# Fitting a nanobody to a helix and its neighbouring loops

Small side chains such as alanine and glycine give a binder little to grip, while exposed glutamates and backbone groups need polar partners if they are to give up their water. A helix and its adjacent loops posed both problems on this target, a cyclic nucleotide-binding domain-containing protein from Ruminococcus. All structures and binding effects described here were model predictions, and experiments might show otherwise.

Target sequence: MKFTLTVKKKLSNVEFGAAEPCTNVSPDGSFEADSLPFARRDCNAYVRAWCEGHGLKMRTQKDWAKNMRTKALEKQVMVQNGDKPETYVFVLEG

Starting nanobody sequence: QVQLQESGGGLVQPGGSLRLSCAASGTLSSYKILGWYRQAPGKERELVASIFNDGSTHYAESVEGRFTISRDNVKNTLYLQMNSLKPEDTAMYYCRDIVHGSWGQGTQVTVSS

Structure prediction before any mutation:
């Protein structure tokens, strides 16, 4: 089954930056997994590696939750970028 | 299973250059994110540089402009070119598959003052 992982930065309580592919997965963020549970497990590793590869220290994270409007699974991650806290939302579709 | 082997460390004068190599046990292009880390005595390991699947790179501020990460998929090798070396760059250097990799033995870089 084909899935896509993207990421967007939370700019404020009501505003997000543009969604970009998680290129640690592939150039367009797409990958294959046998099922949604396997894709979700693989994305936990991809999310951690994406943060680490950008020099971001993961502080807290929420479990994957379904966005009822888009039907995508979303994972909010709070990171430390040096002294600056930042929040990212990872979006899993498939 | 990811197995990566570091080499190329040594003793160098300030302002000098070294190139570290990291040989992969499998096909290098199959790794999602590769990185170089370093650990000085009494300090925690820190990310120095990373290279993503799409070829984009990230550098720690302390080494940006002086260090270059690259990969050679034909030779199946990751590199760290270190120029303008300073005593503060003295550390054990490790290469790693950031997604799933374990830590290797590392290669020592010593910049004598």
């Amino acid at each position: 089954m084909k899935f896509t992982l993207t990421v967007k930065k939370k700019l404020s309580n009501v505003e997000f930056g543009a969604a970009e592919p998680c290129t640690n997965v592939s150039p367009d963020g797409s990958f294959e997994a046998d099922s949604l549970p396997f894709a979700r497990r693989d994305c936990n590793a991809y999310v951690r590696a994406w943060c680490e590869g950008h020099g971001l220290k993961m502080r807290t994270q929420k479990d994957w939750a379904k966005n009822m409007r888009t039907k995508a699974l979303e994972k909010q991650v709070m990171v430390q970028n040096g002294d600056k806290p930042e929040t990212y939302v990872f979006v899993l579709e498939g | 299973q990811v197995q990566l082997q570091e080499s190329g460390g040594g003793l160098v004068q300030p302002g000098g250059s070294l190139r570290l190599s990291c040989a992969a046990s499998g096909t290098l292009s199959s790794y999602k994110i590769l990185g170089w880390y370093r650990q000085a005595p009494g300090k925690e390991r820190e990310l120095v540089a990373s290279i993503f699947n799409d070829g984009s790179t990230h550098y720690a501020e302390s080494v940006e402009g002086r260090f270059t990460i690259s990969r050679d998929n034909v030779k199946n090798t990751l590199y760290l070119q270190m120029n303008s070396l300073k005593p503060e760059d003295t550390a054990m250097y490790y290469c790693r598959d950031i997604v799933h990799g374990s830590w290797g033995q590392g290669t020592q870089v010593t910049v004598s003052s």

Residues are numbered sequentially along each chain, without an antibody numbering scheme. The nanobody initially met the helix through framework residues and all three binding loops, CDR1 to CDR3, and also reached the target loop containing Thr23 and Asn24. Each mutant was built from, and compared with, the best design so far, called the parent sequence.

## CDR3 and CDR2 against the helix

Once methionine was put in place of the binder's Ile98, the predicted interaction with the target was undermined. This CDR3 isoleucine had packed against target Ala49 and Glu52, whereas the mutant could not be placed reliably. A longer, more flexible side chain may have suited the helix surface less well.

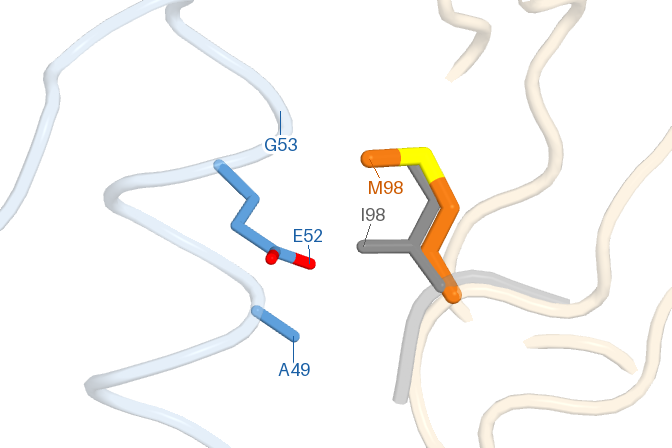
Methionine in place of Ile98 near target Ala49, Glu52 and Gly53, with the old side chain gray, the new one orange and target residues blue. In every panel, a dashed line is a polar contact in that particular model; a bond that most other predictions lack is treated as absent in the text.

Within the binder's CDR2, aspartate in place of Phe52 and glutamate in place of Asn53 decreased predicted affinity. The phenyl ring had lain against target Asn24, Gly53 and His54, while Asn53 only grazed the target loop. No dependable binding arrangement emerged; losing the ring or adding two negative charges could have been responsible.

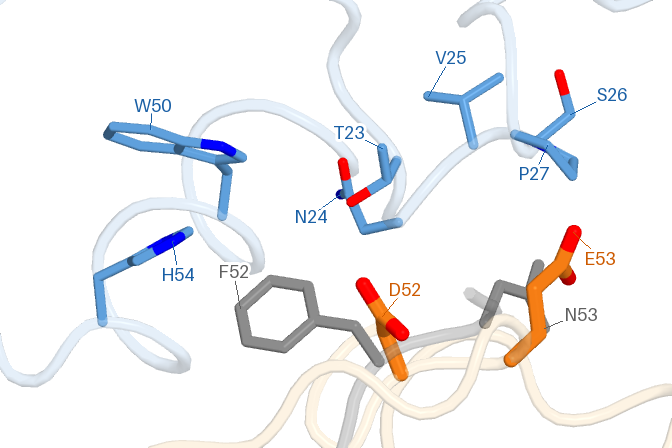
Aspartate 52 and glutamate 53, overlaid on the parent's pose, near target Thr23 to Pro27, Trp50 and His54.

Asparagine in place of the binder's Phe52, phenylalanine in place of Asn53 and tyrosine in place of His58 yielded a mutant expected to grip less firmly. Its position on the target was uncertain. Two packing residues had changed at once, Phe52 and the His58 that rested on target His54 and Gly55, and the new rings evidently did not compensate.

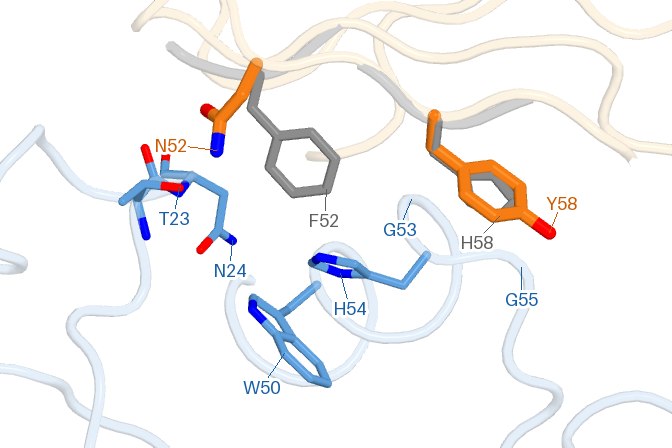
Asparagine 52 and tyrosine 58, overlaid on the parent's pose, near target Asn24, Gly53, His54 and Gly55.

## The target loop and the glutamate

With glycine in place of Lys32 in CDR1 and threonine in place of Asn53 in CDR2, predicted binding improved. Binder position 32 made only glancing contact before and after, but Thr53 hydrogen-bonded to the backbone of target Thr23 through both its side chain and its main chain. The binder's Ile98 also gained a backbone hydrogen bond to target Arg48. Threonine's new bonds offered a plausible explanation, although neither edit was tested alone. Both were carried forward.

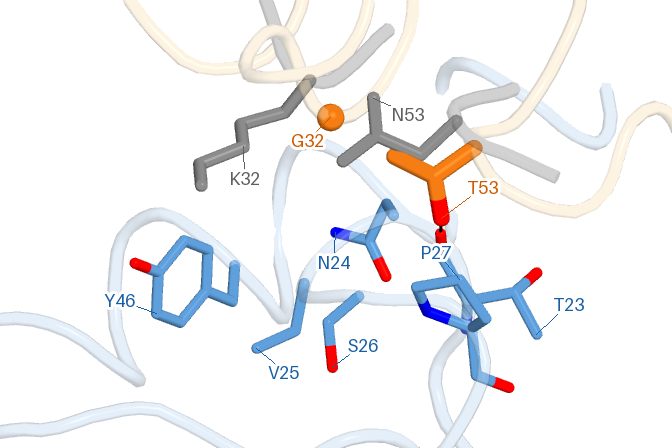
Threonine in place of Asn53 and glycine in place of Lys32, beside target Thr23 to Pro27.

Introduced together into CDR3, lysine in place of Arg96, serine in place of Val99 and aspartate in place of Gly101 produced a gain in predicted binding. Lys96 kept the salt bridge to target Glu52 without the arginine's closeness to the like-charged target Arg48, and the binder's Tyr37 gained packing on Glu52. Against this, Ser99 gave up valine's contacts with target Tyr46, Arg48 and most of its contact with Ala49, and Asp101 brought a negative charge near target Glu52. The individual contributions could not be separated, and all three edits entered the parent sequence.

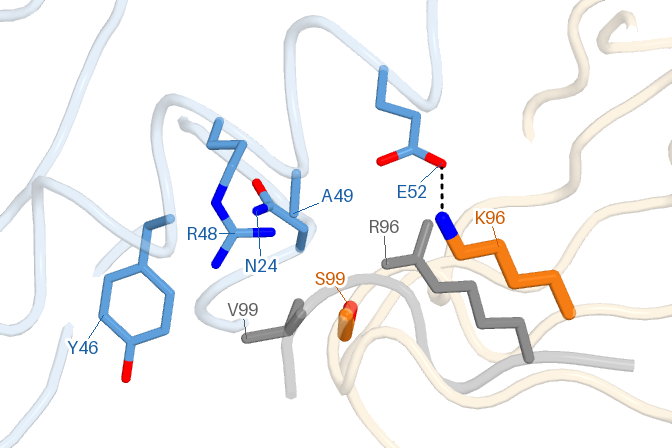
Serine in place of Val99 and lysine in place of Arg96, near target Tyr46, Arg48, Ala49 and Glu52.

## Packing across the helix and loop

Once leucine stood in place of the binder's His58 and glycine in place of Ile98, the modelled interaction was severely undermined. The parent had used these residues to cover target His54 and Gly55, and Ala49 and Glu52, respectively. Altering both patches, one by removing the side chain altogether, left no credible model of the complex.

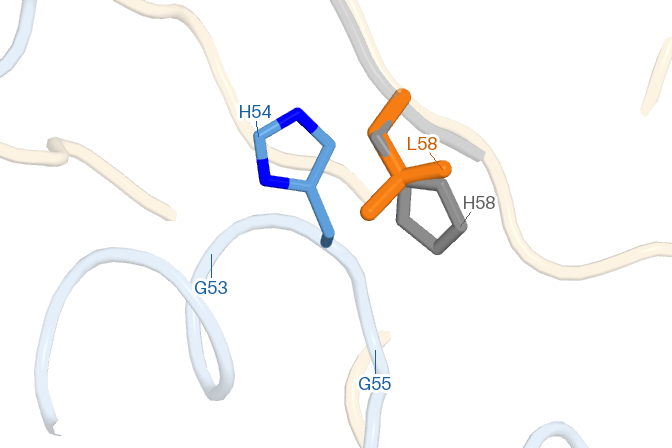
Leucine in place of His58, overlaid on the parent's pose, near target Gly53, His54 and Gly55.

Within CDR3, proline in place of Ile98 decreased computed affinity. Proline still touched target Glu52 but no longer Ala49. Despite some added packing elsewhere, the binder's Ile33 also left target Ala49 and Lys96 lost its salt bridge. Together with the methionine result, this suggested that isoleucine's particular shape helped seat the binder on the helix.

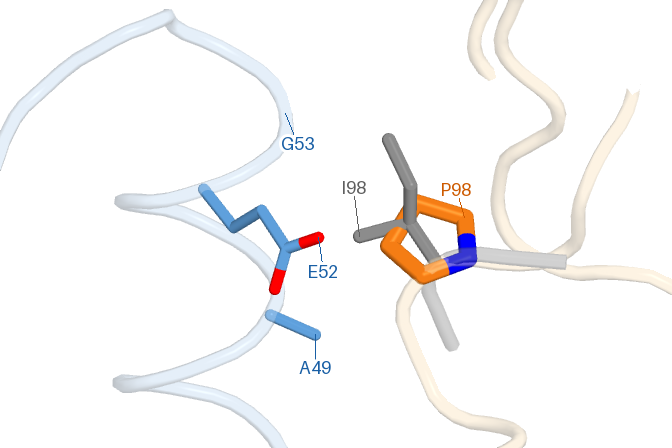
Proline in place of Ile98, near target Ala49, Glu52 and Gly53.

Phenylalanine in place of Tyr31 in CDR1 and valine in place of Thr53 in CDR2 yielded a binder predicted to hold the target less firmly. Each edit removed a hydroxyl. Phe31 lost tyrosine's packing on target Ser26 and Pro27; Val53 packed there instead, but its side chain could not hydrogen-bond to the backbone of target Thr23. Nonpolar contact apparently did not make up the difference.

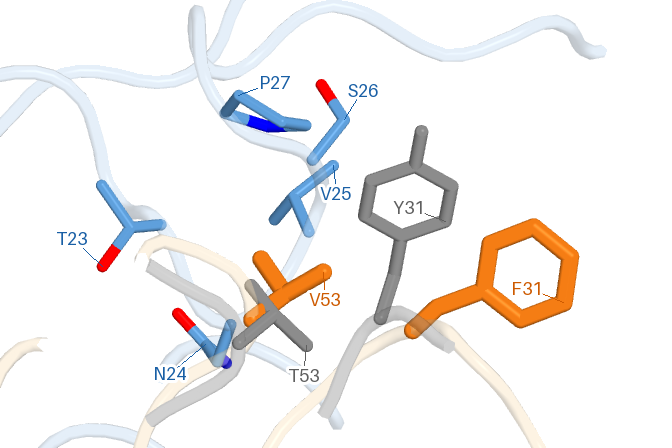
Valine in place of Thr53 and phenylalanine in place of Tyr31, beside target Thr23 to Pro27.

With histidine in place of the binder's Lys96, predicted binding was reduced. The salt bridge to target Glu52 gave way to a marginal contact. Histidine is shorter and mostly uncharged at neutral pH, so it probably lacked both the reach and the charge required.

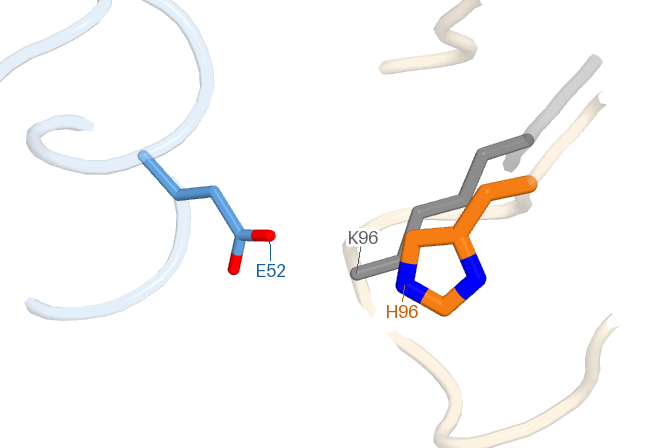
Histidine in place of Lys96, near target Glu52.

Introduced into CDR2, leucine in place of Ser50 produced a loss in predicted binding. Serine had fitted against target Gly53 and hydrogen-bonded to its backbone. The mutant sat differently, with Leu50 on target Ala45, suggesting that the original space could not accept a larger side chain.

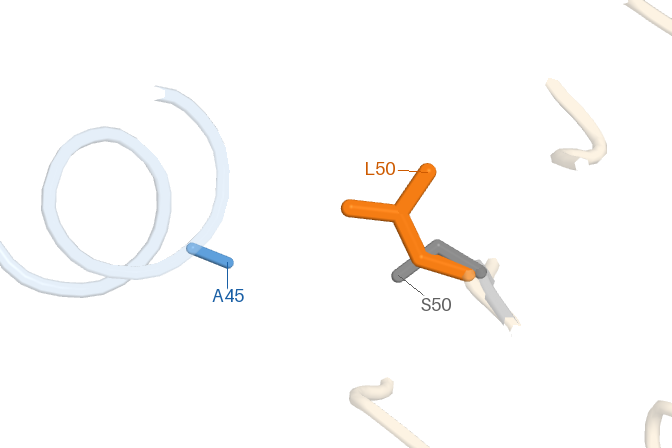
Leucine in place of Ser50 near target Ala45, with the parent overlaid on the new pose.

Once arginine was put in place of both His58 and Lys96 in the binder, the predicted interaction was greatly weakened. Neither the packing on target His54 and Gly55 nor the salt bridge to Glu52 could be confirmed, because the binder's placement became unreliable. Arg96 had formed that bridge in the starting design, which cast suspicion on Arg58 without isolating it.

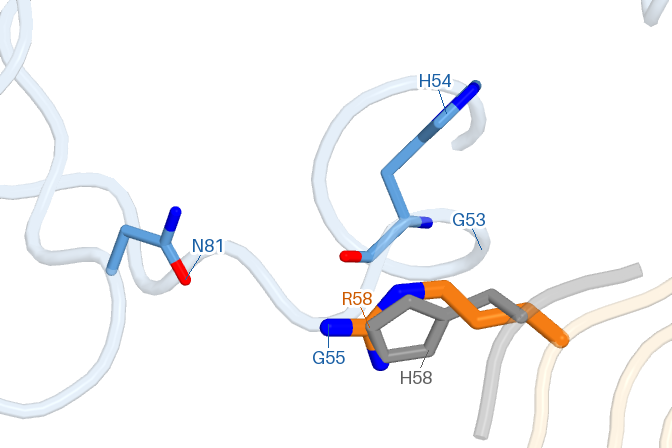
Arginine in place of His58, near target Gly53, His54, Gly55 and Asn81.

Within CDR3, tryptophan in place of Ser99 decreased expected affinity. Serine had only brushed target Asn24 and Ala49, whereas the indole packed on target Ala45 and Tyr46. The contacts did not explain the loss.

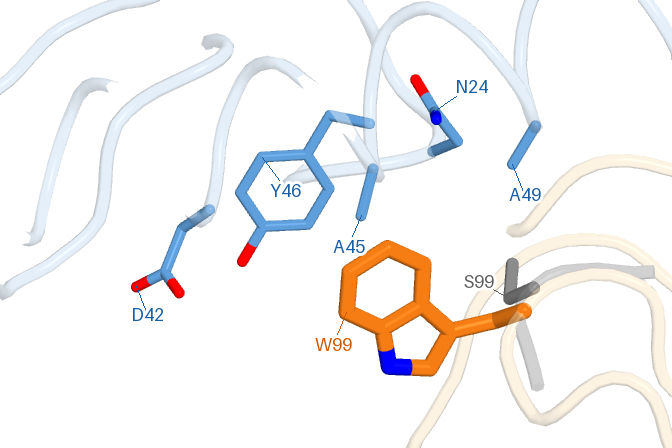
Tryptophan in place of Ser99, near target Asn24, Ala45, Tyr46 and Ala49.

## Where CDR1 and CDR2 meet the target

Leucine in place of Ile33 in CDR1 yielded a binder predicted to grip more firmly. Leucine kept the packing on target Asn24 and Ala49 but not on Gly53. Nearby, the binder's Phe52 gained packing on target Thr23 and Asn24, and Thr53 regained a main-chain hydrogen bond to Thr23, while His58 left target Gly55. Moving the side chain's branch point may have let CDR2 settle against the target loop. This mutant became the parent sequence.

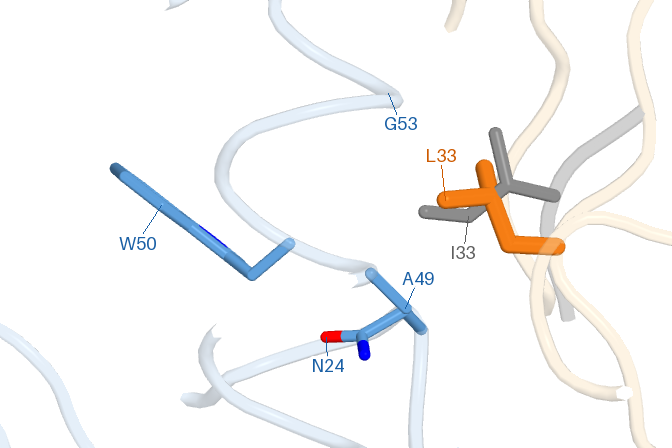
Leucine in place of Ile33, near target Asn24, Ala49, Trp50 and Gly53.

With asparagine in place of the binder's Ser50, predicted binding fell sharply. Serine's close, hydrogen-bonded fit at target Gly53 had no counterpart, as the mutant found no convincing orientation. Since polar asparagine and nonpolar leucine both fared poorly, size was the likelier constraint.

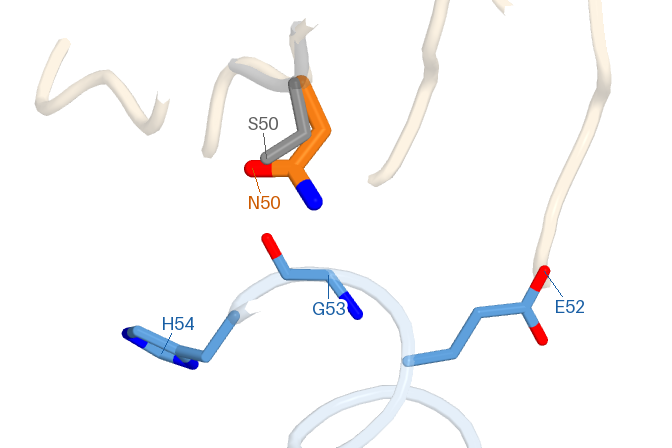
Asparagine in place of Ser50, overlaid on the parent's pose, near target Glu52, Gly53 and His54.

Introduced into the parent sequence, isoleucine in place of Leu33 and serine in place of both Thr53 and Asp54 produced a loss in computed binding. Ile33 recovered its contact with target Gly53, but Ser53 retained almost none of threonine's bonding and packing along the target loop, and Ser54 no longer reached target Pro27. A hydroxyl at binder position 53 was thus insufficient in this combination, which also reversed the favorable leucine edit.

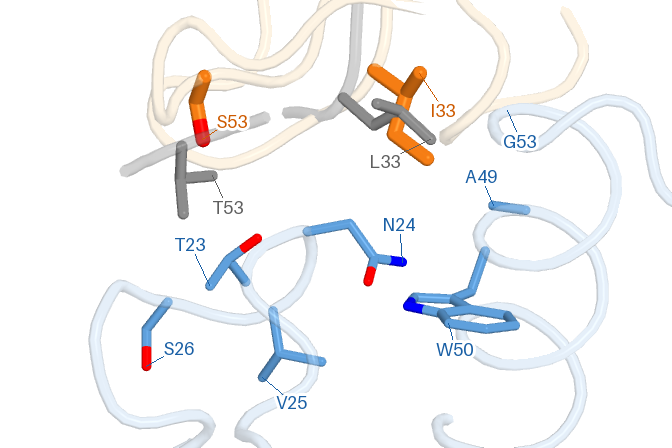
Serine in place of Thr53 and isoleucine in place of Leu33, near target Thr23 to Ser26, Ala49 and Gly53.

Once CDR2 carried isoleucine in place of Phe52, tryptophan in place of Thr53 and serine in place of Asp54, the modelled interaction was severely undermined. The original three residues had together covered target Thr23, Asn24, Ser26, Pro27, Gly53 and His54. No trustworthy arrangement remained, and no single edit could be blamed.

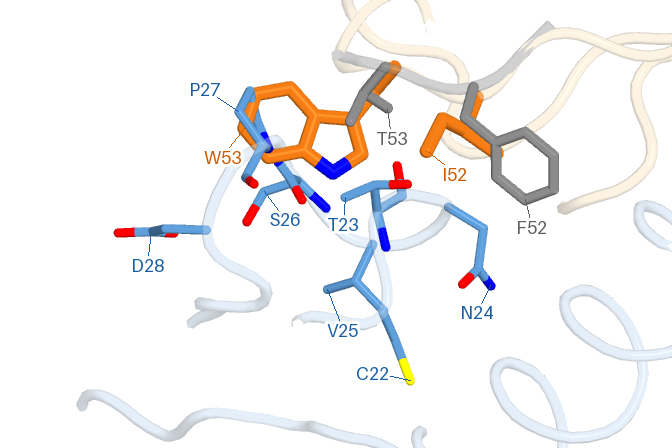
Tryptophan 53 and isoleucine 52, overlaid on the parent's pose, near target Cys22 to Asp28.

Within the binder, leucine in place of Gly32 and tyrosine in place of Phe52 greatly decreased predicted affinity. Leu32 made no stable target contact. Tyr52 added hydrogen bonds to target His54 and the backbone of Trp50, but left target Thr23, while the binder's Thr53 lost its main-chain bond to Thr23 and its packing on Thr23 and Asn24. The new bonds apparently did not offset a looser hold on the loop, which either edit might have caused.

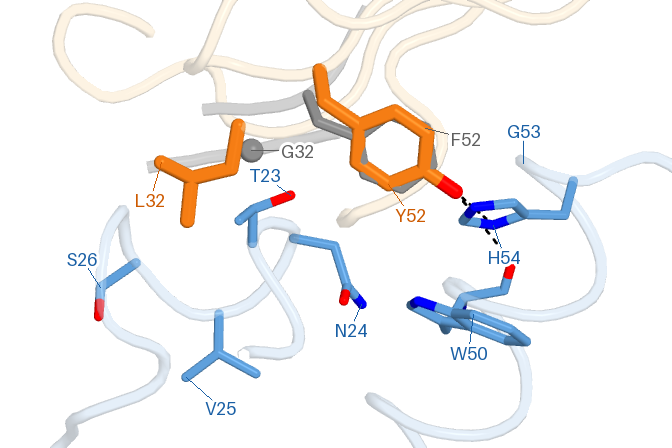
Tyrosine in place of Phe52 and leucine in place of Gly32, near target Thr23, Asn24, Trp50 and His54.

Aspartate in place of the binder's Leu33 yielded a mutant expected to grip far less firmly. Leucine had packed on target Asn24 and Ala49, and the mutant could not be positioned with confidence. Burying a carboxylate there would probably have cost hydration without providing a complementary charge.

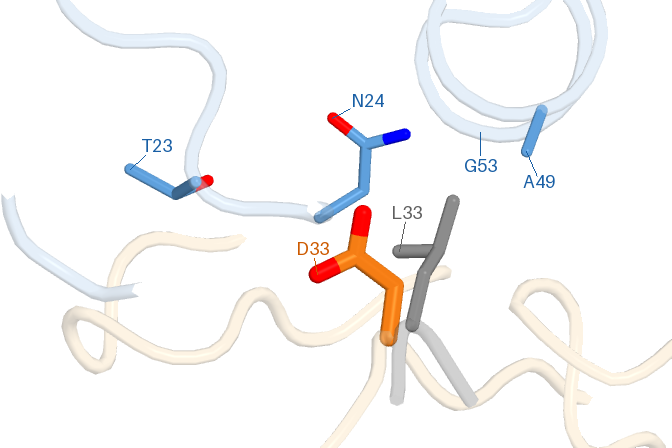
Aspartate in place of Leu33, near target Thr23, Asn24, Ala49 and Gly53.

## What the site favored

The best design combined Gly32, Leu33, Thr53, Lys96, Ser99 and Asp101. It was predicted to bind far better than the starting nanobody, with moderate confidence in the modelled interface.

Final sequence: QVQLQESGGGLVQPGGSLRLSCAASGTLSSYGLLGWYRQAPGKERELVASIFTDGSTHYAESVEGRFTISRDNVKNTLYLQMNSLKPEDTAMYYCKDISHDSWGQGTQVTVSS

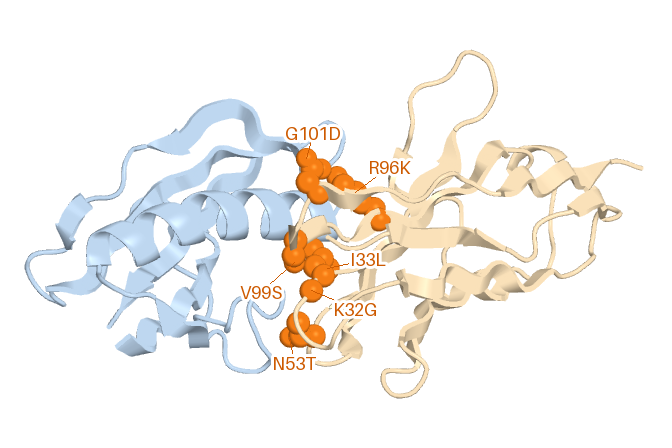
The final complex, with the target pale blue, the binder pale orange and side chains differing from the start as orange spheres.

The predictions favored compact hydrophobic side chains over target Ala49, specifically leucine at binder position 33 and isoleucine at 98. Target Glu52 was best served by a long, positively charged partner, Lys96, alongside a hydrogen bond from framework Tyr37. Target Gly53 called for a small hydrogen-bonding residue, Ser50. In CDR2, Phe52 bridged helix and loop, Thr53 bonded to the backbone of target Thr23 and Ser26, Asp54 packed on the loop, and His58 engaged target His54, although these four were only ever changed in combination with other edits.

The models argued against enlarging binder position 50, placing an acid at 33, using histidine at 96, putting methionine or proline at 98, or adding tryptophan at 99. They favored holding the helix and the loop together over gaining contacts on one at the expense of the other.